# A helical minibinder against a Rhodococcus amidohydrolase-related protein

The target was an amidohydrolase-related domain-containing protein from Rhodococcus opacus. Its site was a largely nonpolar helical surface and the adjoining loops, near the start of the chain. All structures and binding effects here are model predictions, not experimental findings.

Target sequence: MMFRHDDLTNLTYGDEVPSPDHVAMDPVLDFCAQNDAPISLHHDSSSVKMPDRHEYAGSLQRALERHPSTSVVWCHAGVSRQVVPSGQLDLVRGMIERHRNLTVELSWVLLDRIADESSADKDWVRLVARQPERFVVGTDAVARADTVDTRGRQIRTFLSALPASAAECVGFRNAEALWFG

Starting binder, 68 residues: SRRRRRRRKRRKFLEEFVEVLEEFLEIFIEYVEESSDSDDSLSETSKEFVEAVRSFIRALRRYLRRNQ

This is the structural model for those sequences.
Amino acid sequence: MMFRHDDLTNLTYGDEVPSPDHVAMDPVLDFCAQNDAPISLHHDSSSVKMPDRHEYAGSLQRALERHPSTSVVWCHAGVSRQVVPSGQLDLVRGMIERHRNLTVELSWVLLDRIADESSADKDWVRLVARQPERFVVGTDAVARADTVDTRGRQIRTFLSALPASAAECVGFRNAEALWFG
Amino acid sequence: SRRRRRRRKRRKFLEEFVEVLEEFLEIFIEYVEESSDSDDSLSETSKEFVEAVRSFIRALRRYLRRNQ
């Protein structure tokens, strides 16, 4: 959980902050691998200007390829308040298929796309149920207390739509394996 | 004891992590300064990012001092 990009898609475009494949990240990602320490990355898949292009996914892909022994957790799958792309399900499917060292955290504003108070998105349920070991849940609560309960309800709704074994993996087992060994 | 061994491993990990974060900052700042064509070596966004990382490093060092 070394770097969070909570505001970067709102304020930056290009080189003002590092991308996951920046040369400065190499010692950080190597340190994580050497210590069996997963790293959480907040990295939008698209620019605000071109939200459906997913052109920023390439830097995450290059980082995953260059550091195959580093376990990376992709927070909210590159969705943010400013970047609300179409095609995120297909992007995530392709990314977890190509990169065995990638785990996706179902958290924050991504939860708004995959569940509401009473139902879960069927396509997301199908994706996660097929490869439940590739996903974890998280609240990643913004500093607003009024959103914490909403995120909890969205997570429970989503997990309830999964097979029981998949819900256990996504709900706690994968996080235990990642963060506590 | 196992509790003492776990505290020592955590301390060593965090001490090394601080050094890695400082290395990250040196490489990033040098990269931005070498690729910048502006009079200002760092943009305001880059300065805010660097300060956020420095603030986190300071917090880690405070934690390590309190838990010696």

The binder's first helix lay along the target's helical surface, from V23 to N35, and reached loop residues P18 and H22. Its second helix met target E16, V17 and P18. Each mutant was built on the baseline, the best design so far, and every swap names a binder position.

## 1. E16G

Binder E16, in the first helix, rested against target F31. The mutant's predicted grip on the target tightened, and it became the baseline. G16 only grazed F31. Removing the side chain may have relieved crowding, or spared a carboxylate an unfavorable place beside a nonpolar ring.

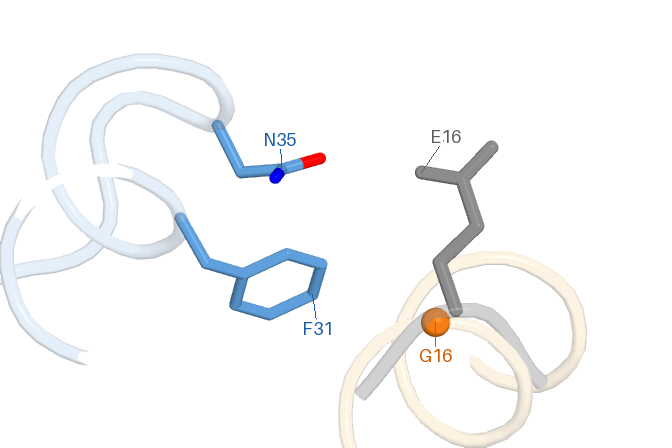
E16G near target F31 and N35, with the old side chain gray, the new one orange and target residues blue. Here and below, any dashes link polar atoms that lie close in one sampled model; some don't hold up in repeat predictions, and the text doesn't count them.

## 2. F49M

Binder F49, in the second helix, lay against target V17 and P18. Judged against the baseline, the mutant's predicted hold was far looser. M49 kept only P18. Binder F24 lost target P18, binder F28 lost target V17, and binder S46 lost its hydrogen bond to the target E16 backbone. The flexible methionine may have unsettled the neighboring packing.

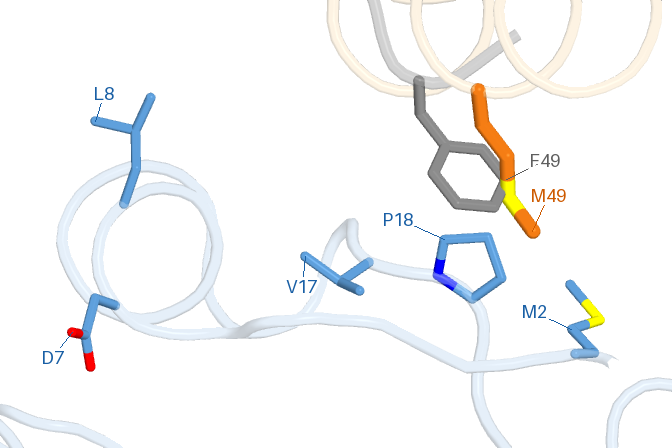
F49M with target M2, D7, L8, V17 and P18.

## 3. F24W

Binder F24 sat mid-interface among target P18, A24, M25 and V28. The binder bearing F24W was predicted to stick far worse than the baseline. No reliable bound arrangement emerged, so its contacts could not be read. The larger indole probably did not fit this enclosed space.

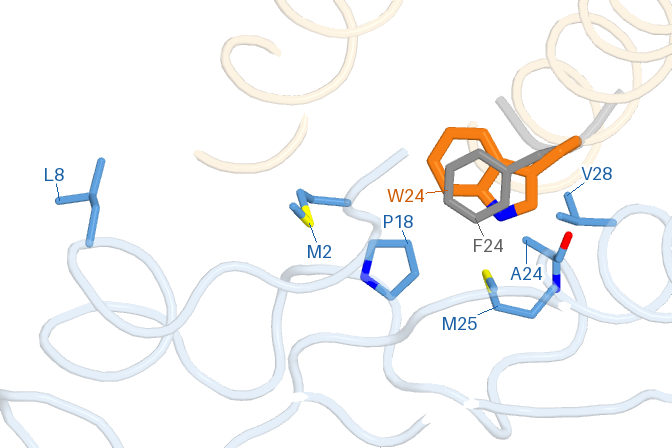
F24W with target P18, A24, M25 and V28.

## 4. L21V/F28A

In the first helix, L21 had no consistent target partner, while F28 covered target V17, P18 and H22. Relative to the baseline, L21V/F28A made the predicted interaction much weaker. Its placement on the target was uncertain. Losing the ring over the loop was a plausible cause, though neither swap was tested alone.

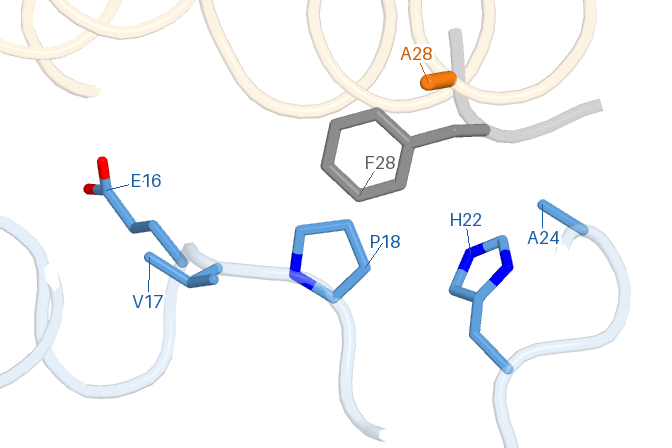
F28A with target V17, P18 and H22.

## 5. F17L/Y31V/E48A/F56R

Binder F17 touched target F31, and binder Y31 touched target H22; E48 and F56, in the second helix, made no lasting contact. The predicted grip tightened, and all these swaps entered the baseline.

The binder shifted. L17 and V31 kept their predecessors' partners, A48 brushed target Y13, and R56 stayed clear. Binder F28 lost target V17, and binder S46 lost its backbone hydrogen bond. Smaller side chains may have allowed better seating, but no single swap could be credited.

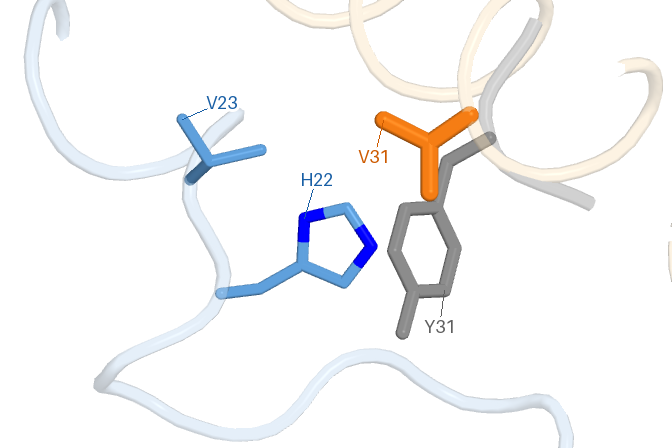
Y31V with target H22 and V23.

## 6. F28Y/D40G

Binder F28 now lay on target P18 and H22, while D40, in the binder's loop, had no regular partner. Judged against the baseline, the modelled hold was firmer, and both swaps were carried forward.

Y28 kept P18, left H22 and hydrogen-bonded to the target E16 backbone. Binder A52 also gained target Y13. Tyrosine plausibly suited this loop by pairing a ring for the proline with a hydroxyl for the backbone, although G40 may have contributed.

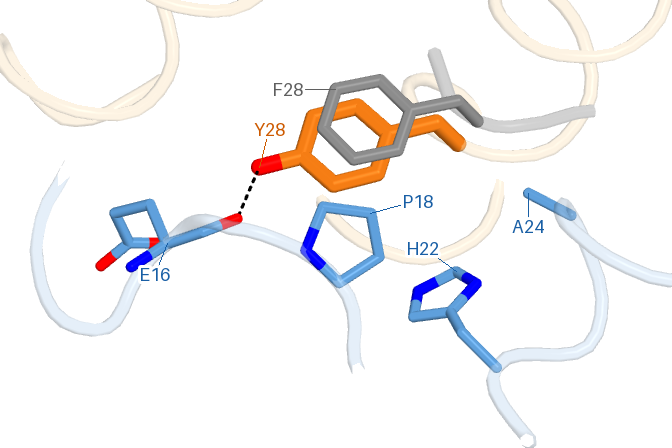
F28Y with target E16, P18, H22 and A24.

## 7. E23D

Binder E23, in the first helix, leaned on target P27. The binder bearing E23D was predicted to stick worse than the baseline. D23 made no stable contact, and binder A52 lost target Y13. With the charge unchanged, glutamate's extra methylene probably mattered for reaching the proline; aspartate also favors helices less.

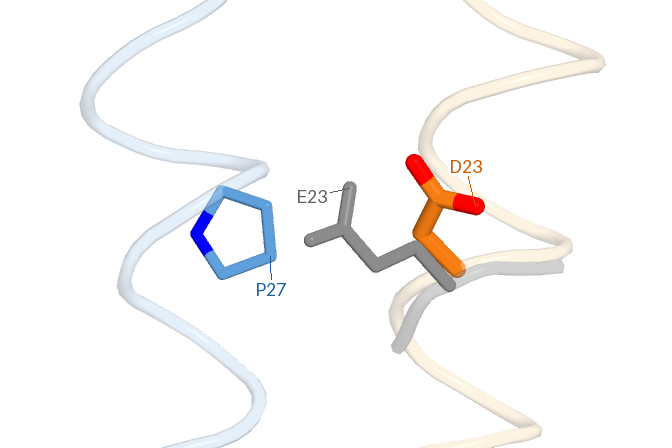
E23D with target P27.

## 8. F13Y

Binder F13, in the first helix, nestled against target F31, N35 and A37. Relative to the baseline, F13Y made the computed interaction weaker. Tyrosine kept the same partners, so the contacts did not explain the loss. One possibility was a hydroxyl partly buried without a hydrogen bond.

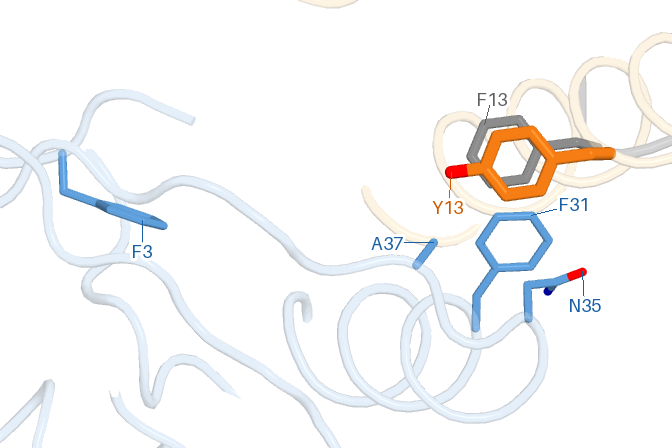
F13Y with target F31, N35 and A37.

## 9. G16A/I27S/S46A/F49N

Binder G16 grazed target F31, and I27 covered target V23, A24 and P27. In the second helix, S46 touched target E16, and F49 touched target Y13 and P18. The mutant's predicted grip loosened greatly.

A16 pressed on F31, S27 kept only A24, A46 lost contact, and N49 merely skimmed target V17. Binder V20 lost target P27, and binder A52 lost target Y13. Trading nonpolar bulk for small polar groups probably hurt, though the swaps' effects were not separable.

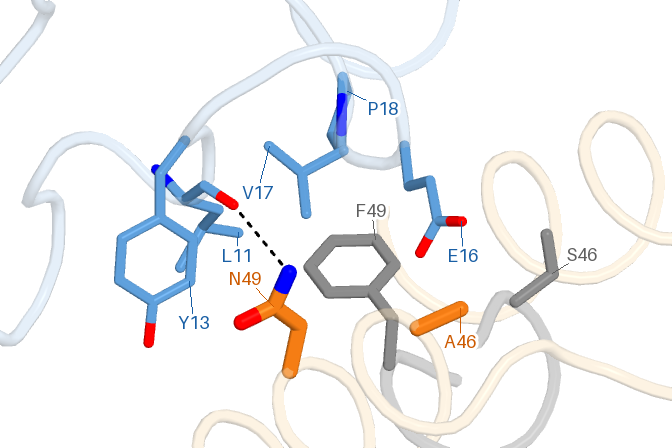
F49N and S46A with target Y13, E16, V17 and P18.

## 10. K9R/R10Q/F13V/G16V

In the first helix, K9 and R10 had no settled contacts, F13 met target F31, N35 and A37, and G16 skimmed F31. Judged against the baseline, the predicted hold was far looser. R9 and Q10 remained unengaged, V13 lost A37, and V16 bore against F31. Shorter reach at 13 and added bulk at 16 were both plausible causes.

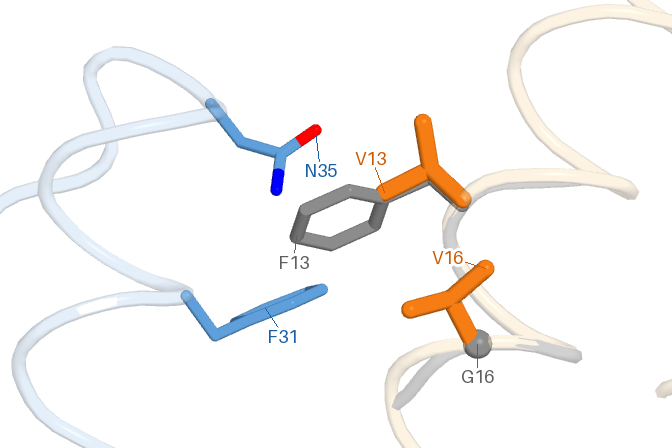
F13V and G16V with target F31 and N35, the old binder laid onto the new pose.

## 11. K9R/F49W/V53T/R56W

Of these binder residues, only F49 consistently touched the target, at Y13 and P18. The mutant was predicted to stick far worse than the baseline.

The binder moved, and W49 met target M1, M2, V17 and P18; the other new residues stayed unengaged. Binder Y28 gained target H22, and binder T45 hydrogen-bonded to target E16. However, binder F24 lost target P18, and binder A52 lost target Y13. The bulky tryptophan may have displaced more useful packing than it supplied.

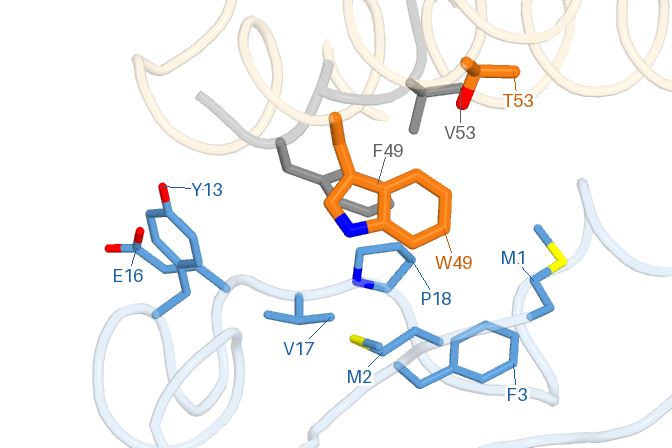
F49W and V53T with target M1, M2, Y13, V17 and P18.

## 12. V20I

Binder V20, in the first helix, fitted against target P27, V28 and F31. Relative to the baseline, V20I made the predicted interaction weaker. Isoleucine kept those partners, but binder A52 lost target Y13. The added carbon may have overfilled a snug space.

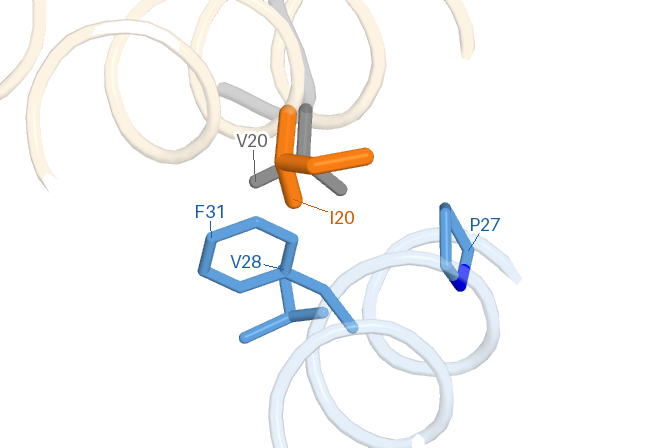
V20I with target P27, V28 and F31.

## 13. G16M

Binder G16 had only glancing contact with target F31. The mutant's computed grip loosened sharply. M16 lay on F31, while binder V20 lost target P27 and binder F49 and A52 both lost target Y13. Since uncharged methionine also fared worse than glycine, bulk seemed a likelier problem here than charge alone.

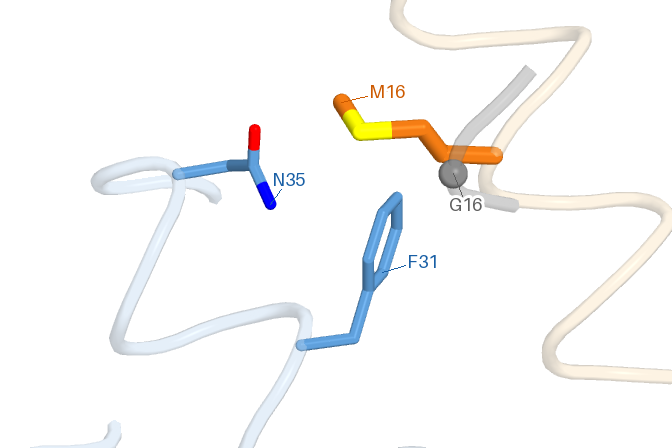
G16M with target F31 and N35.

## 14. I27Y/Y28F/A52Q/R56K

Binder I27 covered target V23, A24 and P27, while Y28 lay on target P18 and bonded to the E16 backbone. Binder A52 touched target Y13, and R56 was unengaged. Judged against the baseline, the predicted hold was much looser.

Y27 lost P27, F28 gave up the hydrogen bond and touched H22, and K56 stayed clear. Q52 met target M2 and bonded to its backbone. The shifted binder gained target M1, F3 and V17, but binder E23, F24 and F49 lost target P27, P18 and Y13, respectively. The new contacts apparently could not compensate, though no swap was isolated.

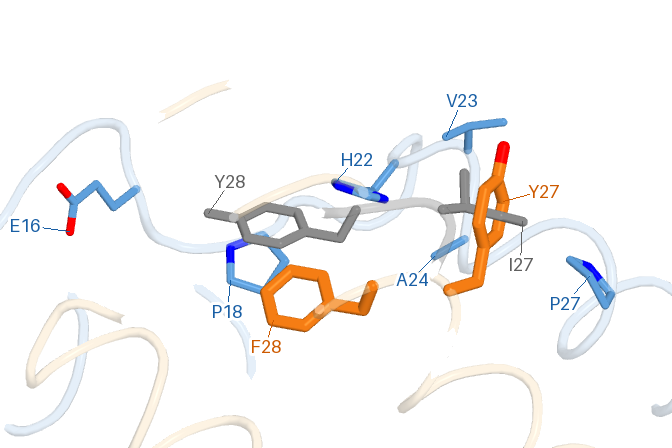
Y28F and I27Y with target E16, P18, H22, V23, A24 and P27.

## 15. F24H

Binder F24 occupied the space among target P18, A24, M25 and V28. The binder bearing F24H was predicted to stick about as well as the baseline, which was retained. H24 kept A24 and V28 and hydrogen-bonded to the A24 backbone, while binder A52 lost target Y13. The bond may have offset the reduced packing, and this ring, unlike tryptophan's, was compact.

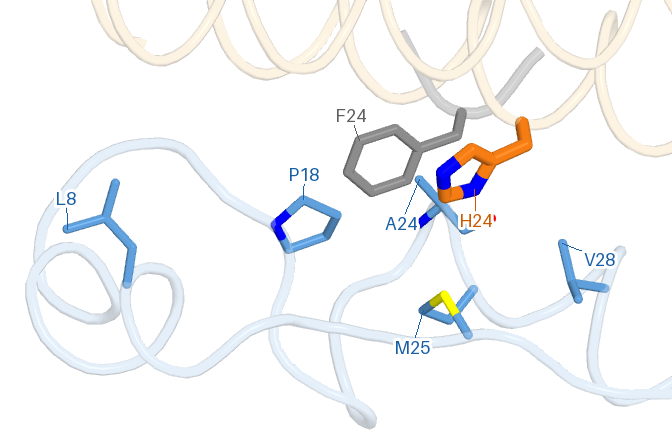
F24H with target P18, A24, M25 and V28.

## 16. D37G/F49V

D37, in the binder's loop, had no lasting partner, while binder F49 touched target Y13 and P18. Relative to the baseline, D37G/F49V made the predicted interaction neither clearly stronger nor weaker, and it was not adopted. The binder shifted, V49 kept P18, and G37 stayed clear; positions 49 and 52 both lost Y13. The contacts did not explain why valine was tolerated here when methionine had not been on an earlier baseline.

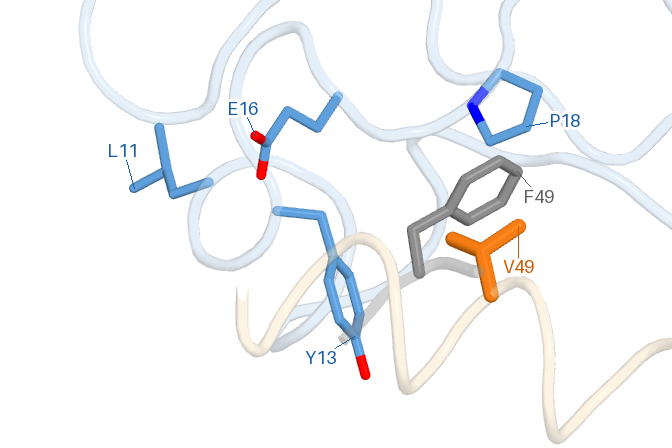
F49V with target L11, Y13, E16 and P18.

## 17. E33R/L60I

Neither E33, in the binder's first helix, nor L60, in its second, engaged the target consistently. The predicted grip neither tightened nor loosened appreciably, and the baseline stood. R33 and I60 were likewise unengaged, which probably explained why even a charge reversal mattered little.

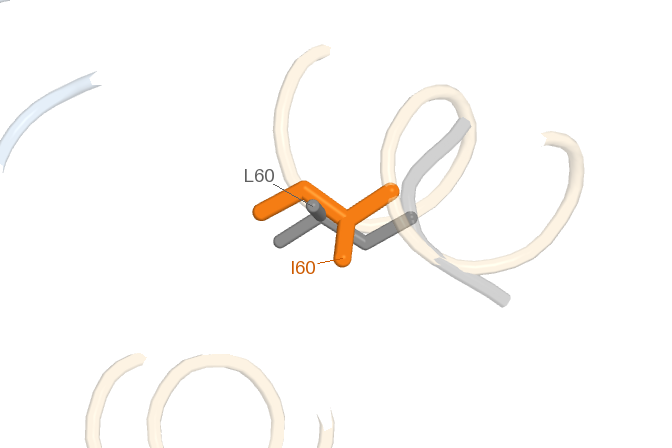
L60I, with no target residue close enough to be drawn.

## What the target wants from a binder

The best design was mutant 6, carrying E16G/F17L/F28Y/Y31V/D40G/E48A/F56R. It was predicted to bind far better than the starting design, with a confidently modelled interface.

Final binder: SRRRRRRRKRRKFLEGLVEVLEEFLEIYIEVVEESSDSDGSLSETSKAFVEAVRSRIRALRRYLRRNQ

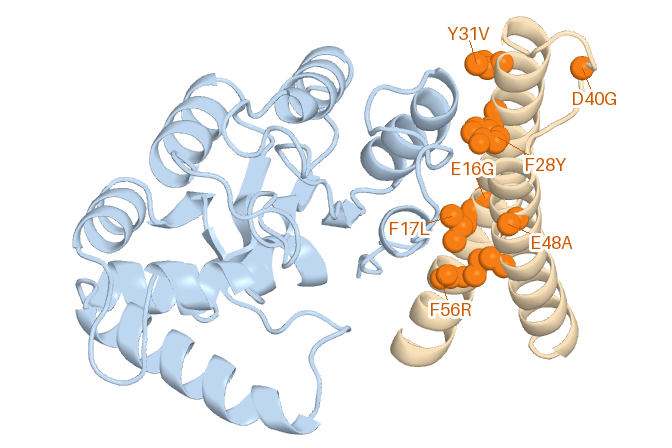
The final complex, target pale blue and binder pale orange, with side chains that differ from the start shown as orange spheres.

The predictions favored a closely fitted, mostly nonpolar first helix. Around target F31, they preferred binder F13 to tyrosine, V20 to isoleucine, and glycine at 16, with L17 alongside. Binder E23 reached target P27 where aspartate did not, and I27 covered target V23 through P27, although its replacements were tried only in combination. Position 24 accepted a compact ring, phenylalanine or histidine.

At the target's loops, the favored design placed binder Y28 on P18 with a hydrogen bond to the E16 backbone, and binder V31 on H22. From the second helix, A48, F49 and A52 gathered on target Y13, while T45 and S46 met target E16. Phenylalanine was the best-supported choice at 49, though valine was tolerated alongside D37G.

The predictions argued against side-chain bulk at binder position 16, tryptophan at 24, methionine at 49, and combinations that gained contacts at the target's N-terminus while pulling binder F24 off target P18.